# Minibinder substitutions against HslJ, worked through one at a time

The target is the heat shock protein HslJ from Dongia.

Target sequence: MSRQSACLITALAGCLLSACTNAADDAAADALTGAEWRITEIAGQSVLESSTATLRFDSDGRAGGRGPCNTYGAGYQISGARITFEAPFSTTMACDPALMEQERALFDLLSQIRSFGIGDDGVLVLTAEDGRTIIGHR

Starting minibinder: RQARLDWLAEFREEQRKENPNLEKKPSPENPDVTIRVSKGTLSFAKSDGIVYAYFDPDDDDEPDEGYLMLQMTEDSFYRIVN

Predicted complex (target, then binder):
Amino acid sequence: MSRQSACLITALAGCLLSACTNAADDAAADALTGAEWRITEIAGQSVLESSTATLRFDSDGRAGGRGPCNTYGAGYQISGARITFEAPFSTTMACDPALMEQERALFDLLSQIRSFGIGDDGVLVLTAEDGRTIIGHR
Amino acid sequence: RQARLDWLAEFREEQRKENPNLEKKPSPENPDVTIRVSKGTLSFAKSDGIVYAYFDPDDDDEPDEGYLMLQMTEDSFYRIVN
Repeated sequence: MSRQSACLITALAGCLLSACTNAADDAAADALTGAEWRITEIAGQSVLESSTATLRFDSDGRAGGRGPCNTYGAGYQISGARITFEAPFSTTMACDPALMEQERALFDLLSQIRSFGIGDDGVLVLTAEDGRTIIGHR
Repeated sequence: RQARLDWLAEFREEQRKENPNLEKKPSPENPDVTIRVSKGTLSFAKSDGIVYAYFDPDDDDEPDEGYLMLQMTEDSFYRIVN
């Protein structure tokens, strides 16, 4: 086998790896964006039945939705299975203390999220650096 | 930095239109920070560890409406303005 064949294989492998990485990033972003996710668990606790909580990812790096009490926004960035959020900003409504406590937990946990995964069942799991999770459904 | 600040003003205006029952307050007289954005001025005031953001648009077509404020943590504020 000539040295020319070895160089071609190496160059093709390099291009293929780069192309696969780019396609995987696009597929991950496409999987997150679009219809909003209904948040069902925050740090192992079910979202209270008296409220809804949602999370939407826009393609321009803006995320947000309804918290247990307030509407919120947060910037986000994706790299592969890694995701980070800027800490959120929100409206200033007052609600029952249990809703406001769960909202505070959501916002605090969002700022610590480091990765995401979407299972075969379509369930979104956002995982913080310390292993706590936010669970979302579509 | 400028895009994040512009988004904060846009988000406030969207919430004002979508949620007319949300609390409205005038901008503070002595804000801790004032930042020029594309369509007006954002003012930030801290109270009890929470940063509140107010948007004062250049072209206020509804001067009787009052202002909808947003809240964030100090950490969120620093990340938005950096």

Everything below about structure and binding is computed from modeled complexes, and none of it has been tested at the bench.

## 1. L70I

The first candidate carries L70I, and it ranks far lower than the starting design, which therefore stays the best design so far. L70 sits on the binder's fourth strand, where its side chain rests against the target's F89 and T91. With I70 the model no longer settles on a confident way of docking the two proteins. Isoleucine is just as greasy as leucine and about the same size, so hydrophobicity alone does not seem to be enough here. The different branching of the side chain may matter, though that is an inference.

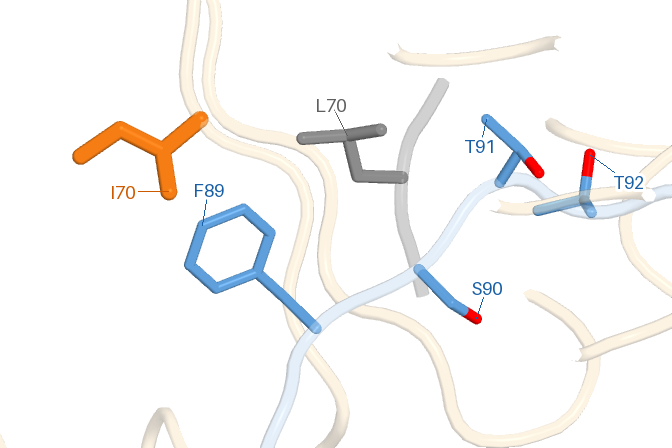
Close-up of L70I, with the old side chain in gray, the new one in orange and target residues F89, S90, T91 and T92 in blue; the variant is laid onto the earlier design's pose. Each close-up shows one of several predicted models, with close polar atoms joined by dashes; the text counts only contacts that most of the models share.

## 2. A45Y

A45Y, on the binder's second strand, is far superior by the score. It is carried forward, and the best design so far now has Y45. The contacts do not explain the gain: neither A45 nor Y45 holds a steady contact with the target, and elsewhere the binder's L70 loses its contact with the target's F89. One possible reading is that the larger aromatic side chain helps the binder's own fold, but nothing in the interface shows this.

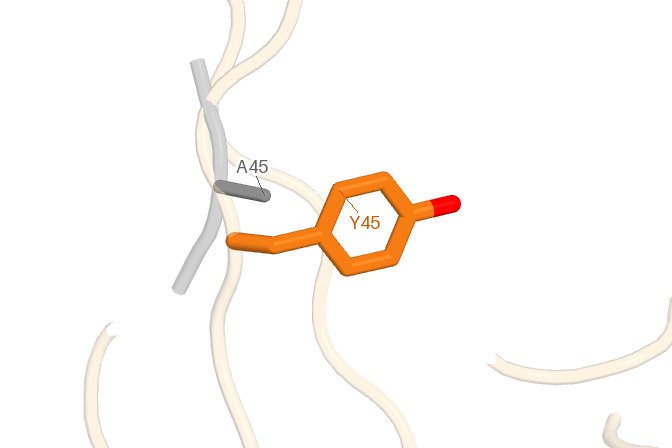
Close-up of A45Y, where no target residue is close enough to be drawn.

## 3. L8S

Substituting L8 with serine is predicted to weaken binding by a large margin, so L8 is kept. This residue is on the binder's first helix, and its side chain lies against the target's F89. With S8 the model finds no docked arrangement it can trust. Serine is small and polar, and so a poor partner for an aromatic ring, which probably accounts for at least part of the loss.

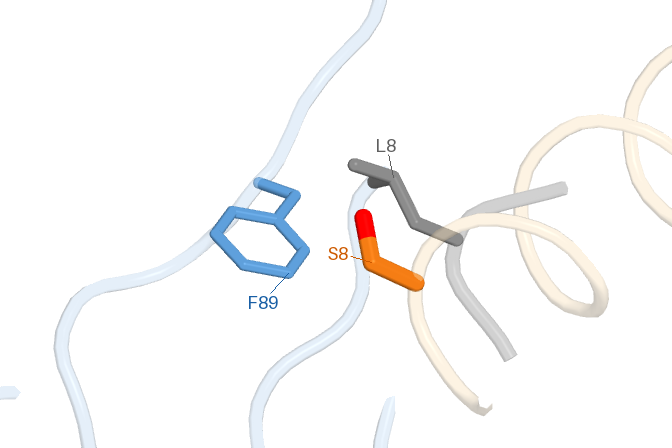
Close-up of L8S beside target residue F89.

## 4. M69R

M69R produces a candidate that is much less likely to bind, by the model, and it is dropped. M69 lies in a loop of the binder just before the fourth strand, and it makes only light contact with the target's S90, T91 and T92. Once R69 is in place, the predicted pose loses its confidence. Arginine is long and charged where methionine is uncharged, and this edge of the interface may have no good place for that charge.

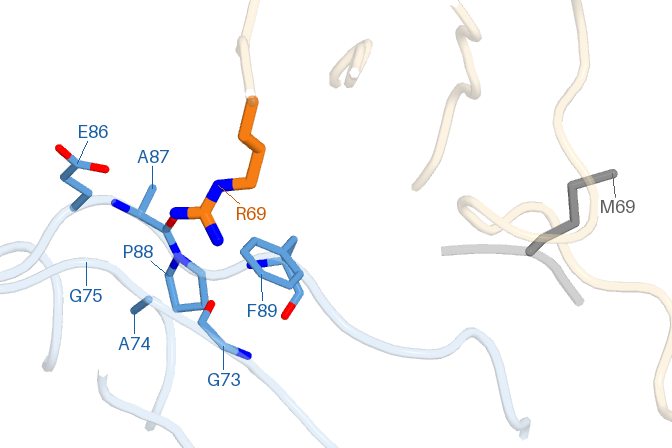
Close-up of M69R near target residues G73, A74, G75, E86, A87, P88 and F89, with the variant laid onto the earlier design's pose.

## 5. L22Q

With L22Q the candidate ranks far below the best design so far, which is unchanged. L22 is in a binder loop and touches the target's M93, a contact between two hydrophobic side chains. Q22 leaves the model without a reliable pose. Glutamine is similar in length but polar, so the likely cost is the loss of a greasy partner for M93.

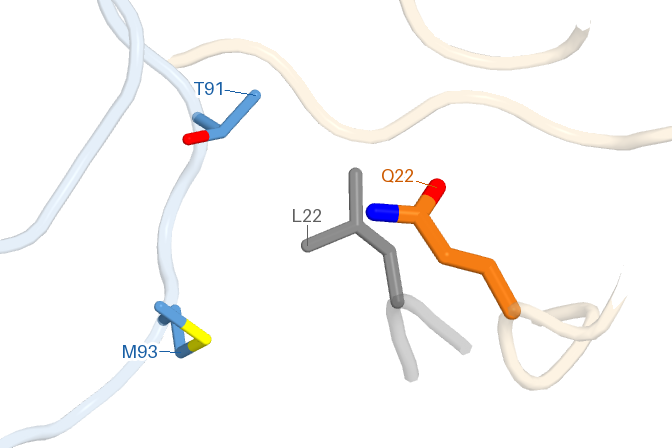
Close-up of L22Q beside target residues T91 and M93.

## 6. L22F

The same position is tried again, this time as L22F, and the result is also far inferior by the score; L22 remains. Phenylalanine keeps the hydrophobic character that glutamine lacked, yet F22 makes no steady contact with the target, and the leucine's contact with M93 is gone. Taken with the previous candidate, this suggests that the spot depends on size and shape as well as greasiness.

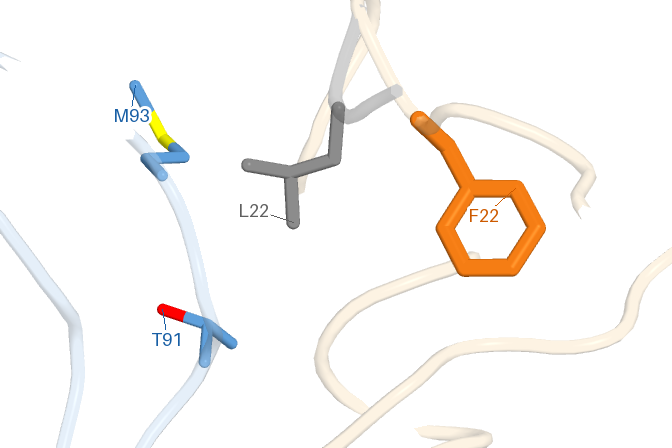
Close-up of L22F beside target residues T91 and M93.

## 7. F11Y

F11Y is predicted to weaken binding greatly, and the best design so far keeps its phenylalanine. F11, on the binder's first helix, nestles against the target's T71, Y72 and F89. In this candidate the whole binder docks differently: Y11 now lies against the target's R56, A63 and G64, and hydrogen-bonds to D58 and to the backbone of A63. The new polar contacts do not make up for the change in the model's ranking. Because the pose moves, the comparison says little about what one added hydroxyl does in the original site.

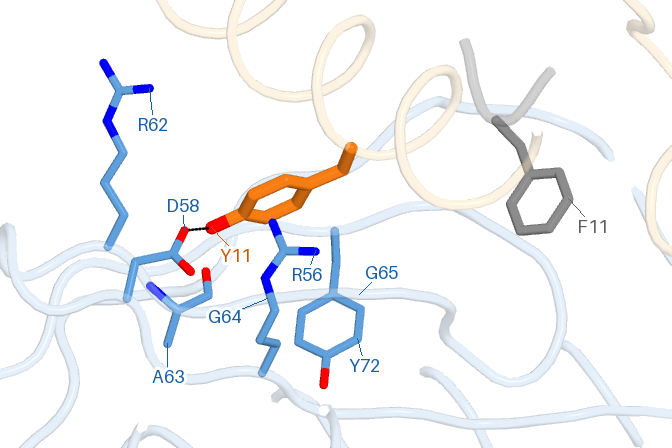
Close-up of F11Y near target residues R56, D58, R62, A63, G64, G65 and Y72, with the old binder laid onto the new pose.

## 8. E10Y

Replacing E10 with tyrosine makes the candidate much less likely to bind, by the model, and the change is not kept. E10 is on the binder's first helix and forms a salt bridge with the target's R62. Y10 carries no negative charge and cannot form that bridge, and the model offers no confident pose. Losing the charge pairing is the simplest explanation.

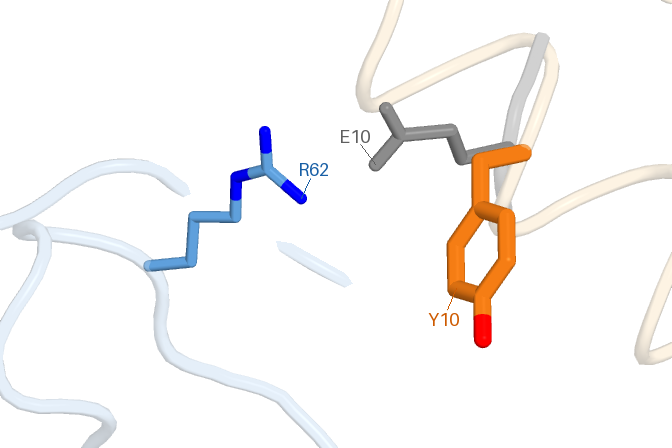
Close-up of E10Y beside target residue R62.

## 9. Q15S

Q15S ranks far lower, leaving Q15 in place. On the binder's first helix, Q15 hydrogen-bonds to the target's T71 and also lies against T71 and T91. The shorter S15 keeps the hydrogen bond but loses the rest. Around it, the binder's L22 gains contact with T91 and M69 with T92, while Y52 lets go of T92. The missing side-chain bulk is a plausible cause of the drop, since the hydrogen bond survives.

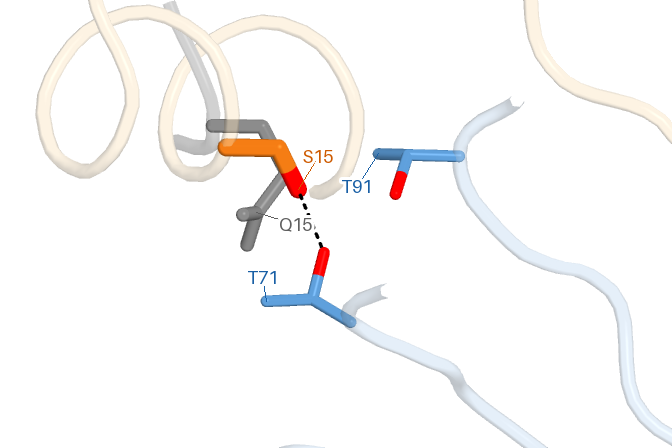
Close-up of Q15S beside target residues T71 and T91.

## 10. Q15N

A milder change at the same position, Q15N, is also far inferior by the score, and it too is set aside. Here the contacts give little help. N15 still hydrogen-bonds to the target's T71 and still touches both T71 and T91, and the binder's M69 even gains contact with T92. Asparagine has the same chemical group on a shorter side chain, so length may matter, but the listed contacts do not account for so large a fall.

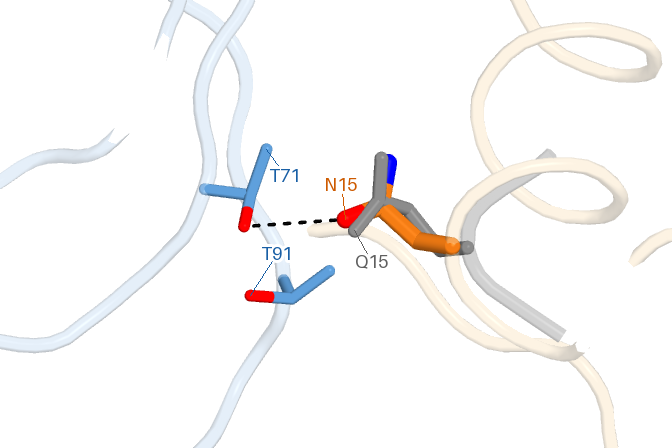
Close-up of Q15N beside target residues T71 and T91.

## 11. R12I

R12I is predicted to strengthen binding, a plain gain rather than a dramatic one. It is kept, so the best design so far now carries both Y45 and I12. Position 12 is on the binder's first helix, but neither R12 nor I12 holds a steady contact with the target. The one change at the interface is elsewhere: the binder's L70 regains its contact with the target's F89. That may contribute, though the link to position 12 is indirect and uncertain.

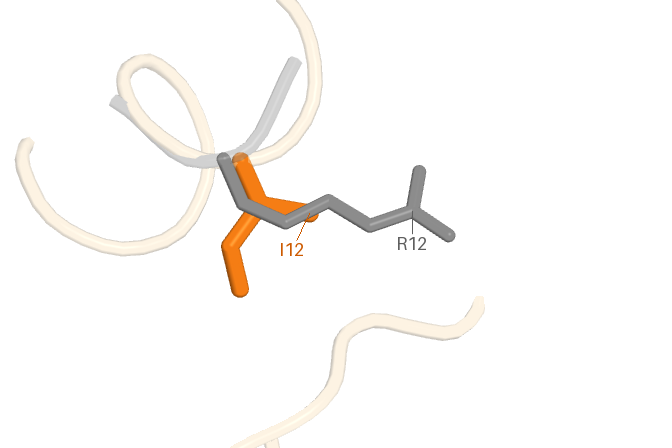
Close-up of R12I, where no target residue is close enough to be drawn.

## 12. Q71R

The candidate with Q71R ranks level with the best design so far, and the substitution is not adopted. Q71, on the binder's fourth strand, pairs backbone to backbone with the target's S90, while its side chain lies against T92. R71 does both of these things too. With the contacts unchanged, an even result is unsurprising, and the added positive charge appears to be tolerated.

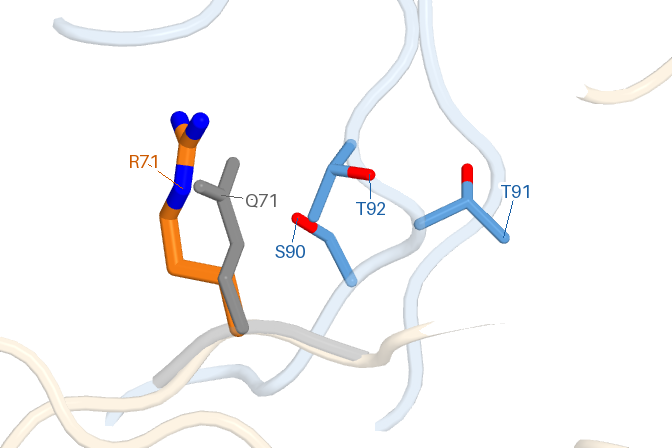
Close-up of Q71R beside target residues S90, T91 and T92.

## 13. T73I

T73I turns out far less likely to bind, by the model, so T73 stays. This loop residue follows the binder's fourth strand and only grazes the target's A87. With I73 there is no confident pose to examine. Isoleucine is larger than threonine and lacks its hydroxyl, and either difference might be at fault; so light a contact does not say which.

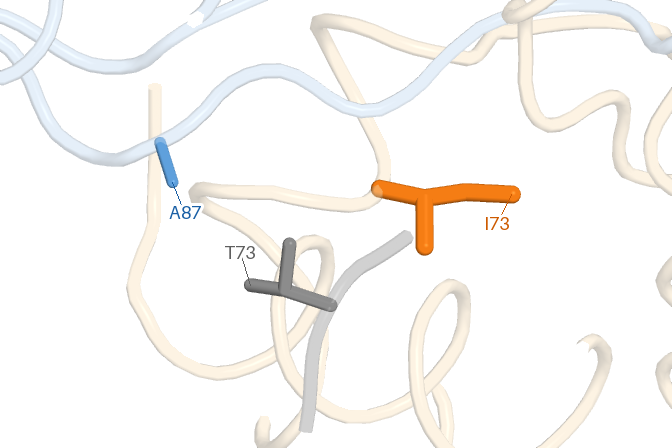
Close-up of T73I beside target residue A87, with the variant laid onto the earlier design's pose.

## 14. W7Y

For W7Y the model sees essentially no difference in binding, and the best design so far keeps its tryptophan. W7, on the binder's first helix, covers the target's R62, G73, A74, G75 and F89. Y7 holds all of these except G75 and adds a hydrogen bond to the backbone of A63. Nearby, the binder's R4 gains contact with E86 and F11 with G73. The smaller aromatic ring seems to trade some coverage for a polar contact, at no clear net cost.

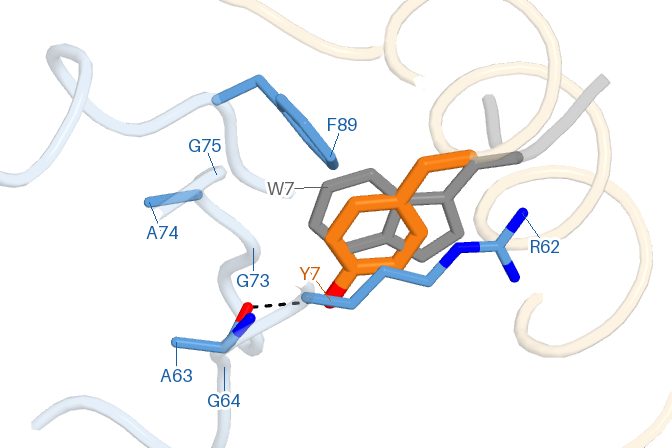
Close-up of W7Y near target residues R62, A63, G64, G73, A74, G75 and F89.

## 15. F11Y

F11Y is tried again, now alongside Y45 and I12, and it is inferior by the score, though less severely than before. F11 is retained. This time Y11 stays in the site: it still touches the target's Y72 and F89, and it hydrogen-bonds to T71 and to the backbone of Y72. Even so, the prediction falls. It may be that the polar hydroxyl is poorly suited to a largely hydrophobic spot, and that the new hydrogen bonds do not repay its cost.

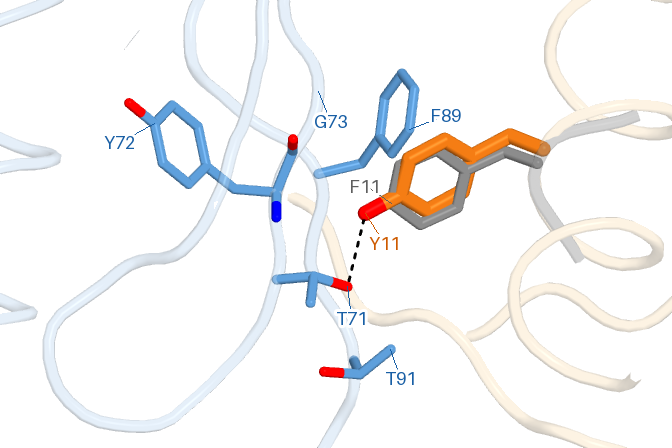
Close-up of F11Y near target residues T71, Y72, G73, F89 and T91.

## 16. M69P

M69P is predicted to weaken binding, and M69 is kept. P69 gains a hydrogen bond from its own backbone to the target's T92, where M69 had only light contacts with S90, T91 and T92. At the same time, the binder's S76 loses both its hydrogen bond to the backbone of A87 and its contact with that residue. That loss offers a reasonable explanation, perhaps because the rigid proline shifts the neighboring chain.

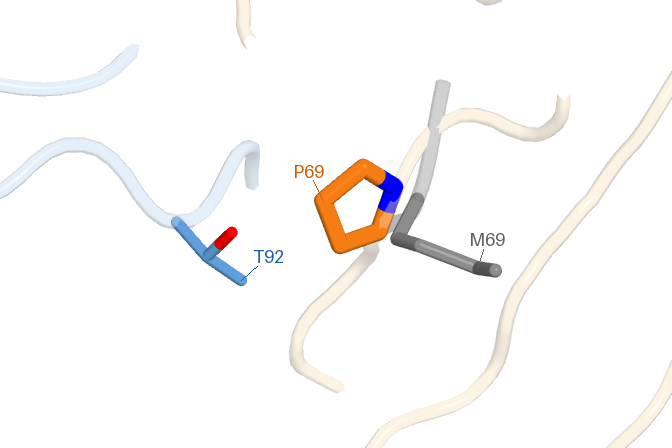
Close-up of M69P beside target residue T92.

## 17. Y52W

The candidate with Y52W ranks lower than the best design so far, which keeps Y52. This residue is on the binder's third strand and rests against the target's T92. W52 does the same, so the contacts give no reason for the decline. Tryptophan is bulkier and may fit less comfortably, but that is only a guess.

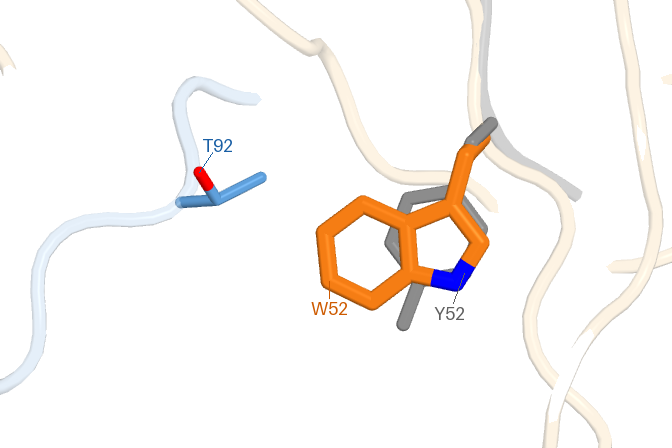
Close-up of Y52W beside target residue T92.

## 18. Q71A

Q71A makes no real difference to predicted binding, and Q71 remains. A71 gives up the side-chain contact with the target's T92 but keeps the backbone pairing with S90. Since arginine at this position also came out even, the side chain appears to matter little, provided the strand pairing is intact.

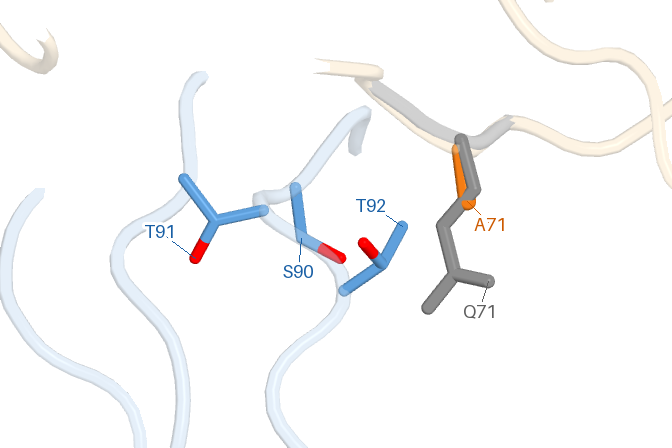
Close-up of Q71A beside target residues S90, T91 and T92.

## 19. W7R

W7R is much less likely to bind, by the model, and W7 stays. R7 touches only the target's R62, abandoning G73, A74, G75 and F89. The binder's E14 gains a salt bridge with R62, while Q15 loses its contact with T91. Arginine lacks the aromatic surface that both tryptophan and tyrosine offer, and it places a positive charge beside the positively charged R62, so a poor result is understandable.

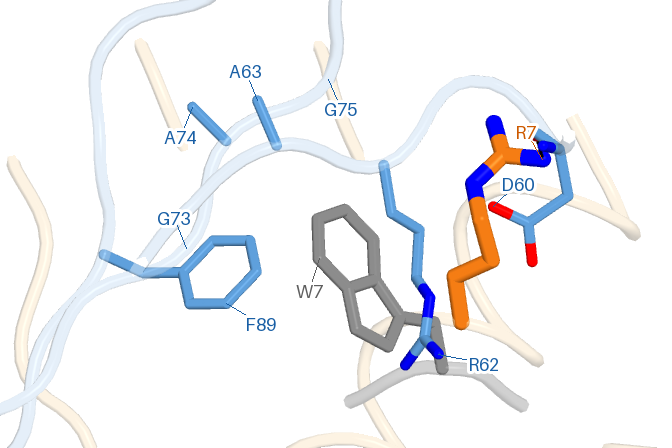
Close-up of W7R near target residues D60, R62, A63, G73, A74, G75 and F89.

## The final design

The overall best is the starting minibinder with A45Y and R12I, and it ranks far higher than the start.

Final design: RQARLDWLAEFIEEQRKENPNLEKKPSPENPDVTIRVSKGTLSFYKSDGIVYAYFDPDDDDEPDEGYLMLQMTEDSFYRIVN

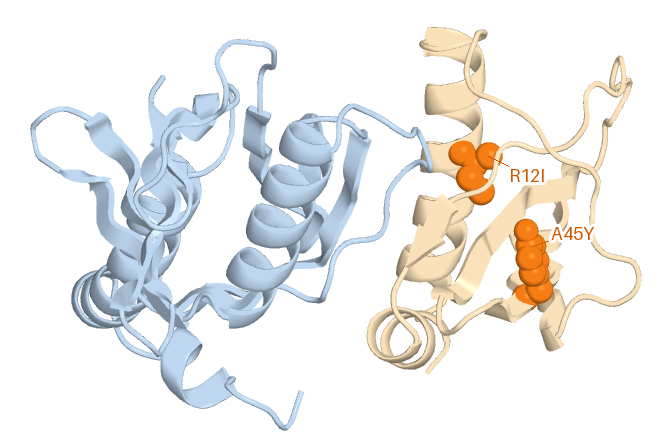
The whole final complex, with the target in pale blue, the binder in pale orange and the side chains that differ from the start, Y45 and I12, as orange spheres.

## What this target wants from a binder

The predictions favor a hydrophobic first helix set against the target's F89 and the strand residues around it. Position 7 wants a broad aromatic side chain, either W or Y, and not R. Position 8 favors L over S. Position 11 favors F over Y, a preference that appears in both tests, although the binder docked differently in the first.

Polar residues matter in particular places. E10 is best kept as a negative partner for the target's R62. Q15 is best kept at full length, since both shorter replacements fare badly, even with the hydrogen bond to T71 intact.

On the fourth strand, L70 is favored over I beside F89 and T91. Position 71 is forgiving, with Q, R and A ranking about level while the backbone pairing with S90 holds. In the loops, L22 suits the target's M93 better than Q or F, and M69 and T73 are best left alone. Y52 is preferred to W beside T92.

Finally, both gains come from positions that do not steadily touch the target, Y45 and I12. Such positions are worth exploring, even though the contacts do not show why these two help. What to avoid is a charged or small polar side chain in the hydrophobic contacts near F89, and any assumption that a similar residue, or an extra hydrogen bond, will be an improvement.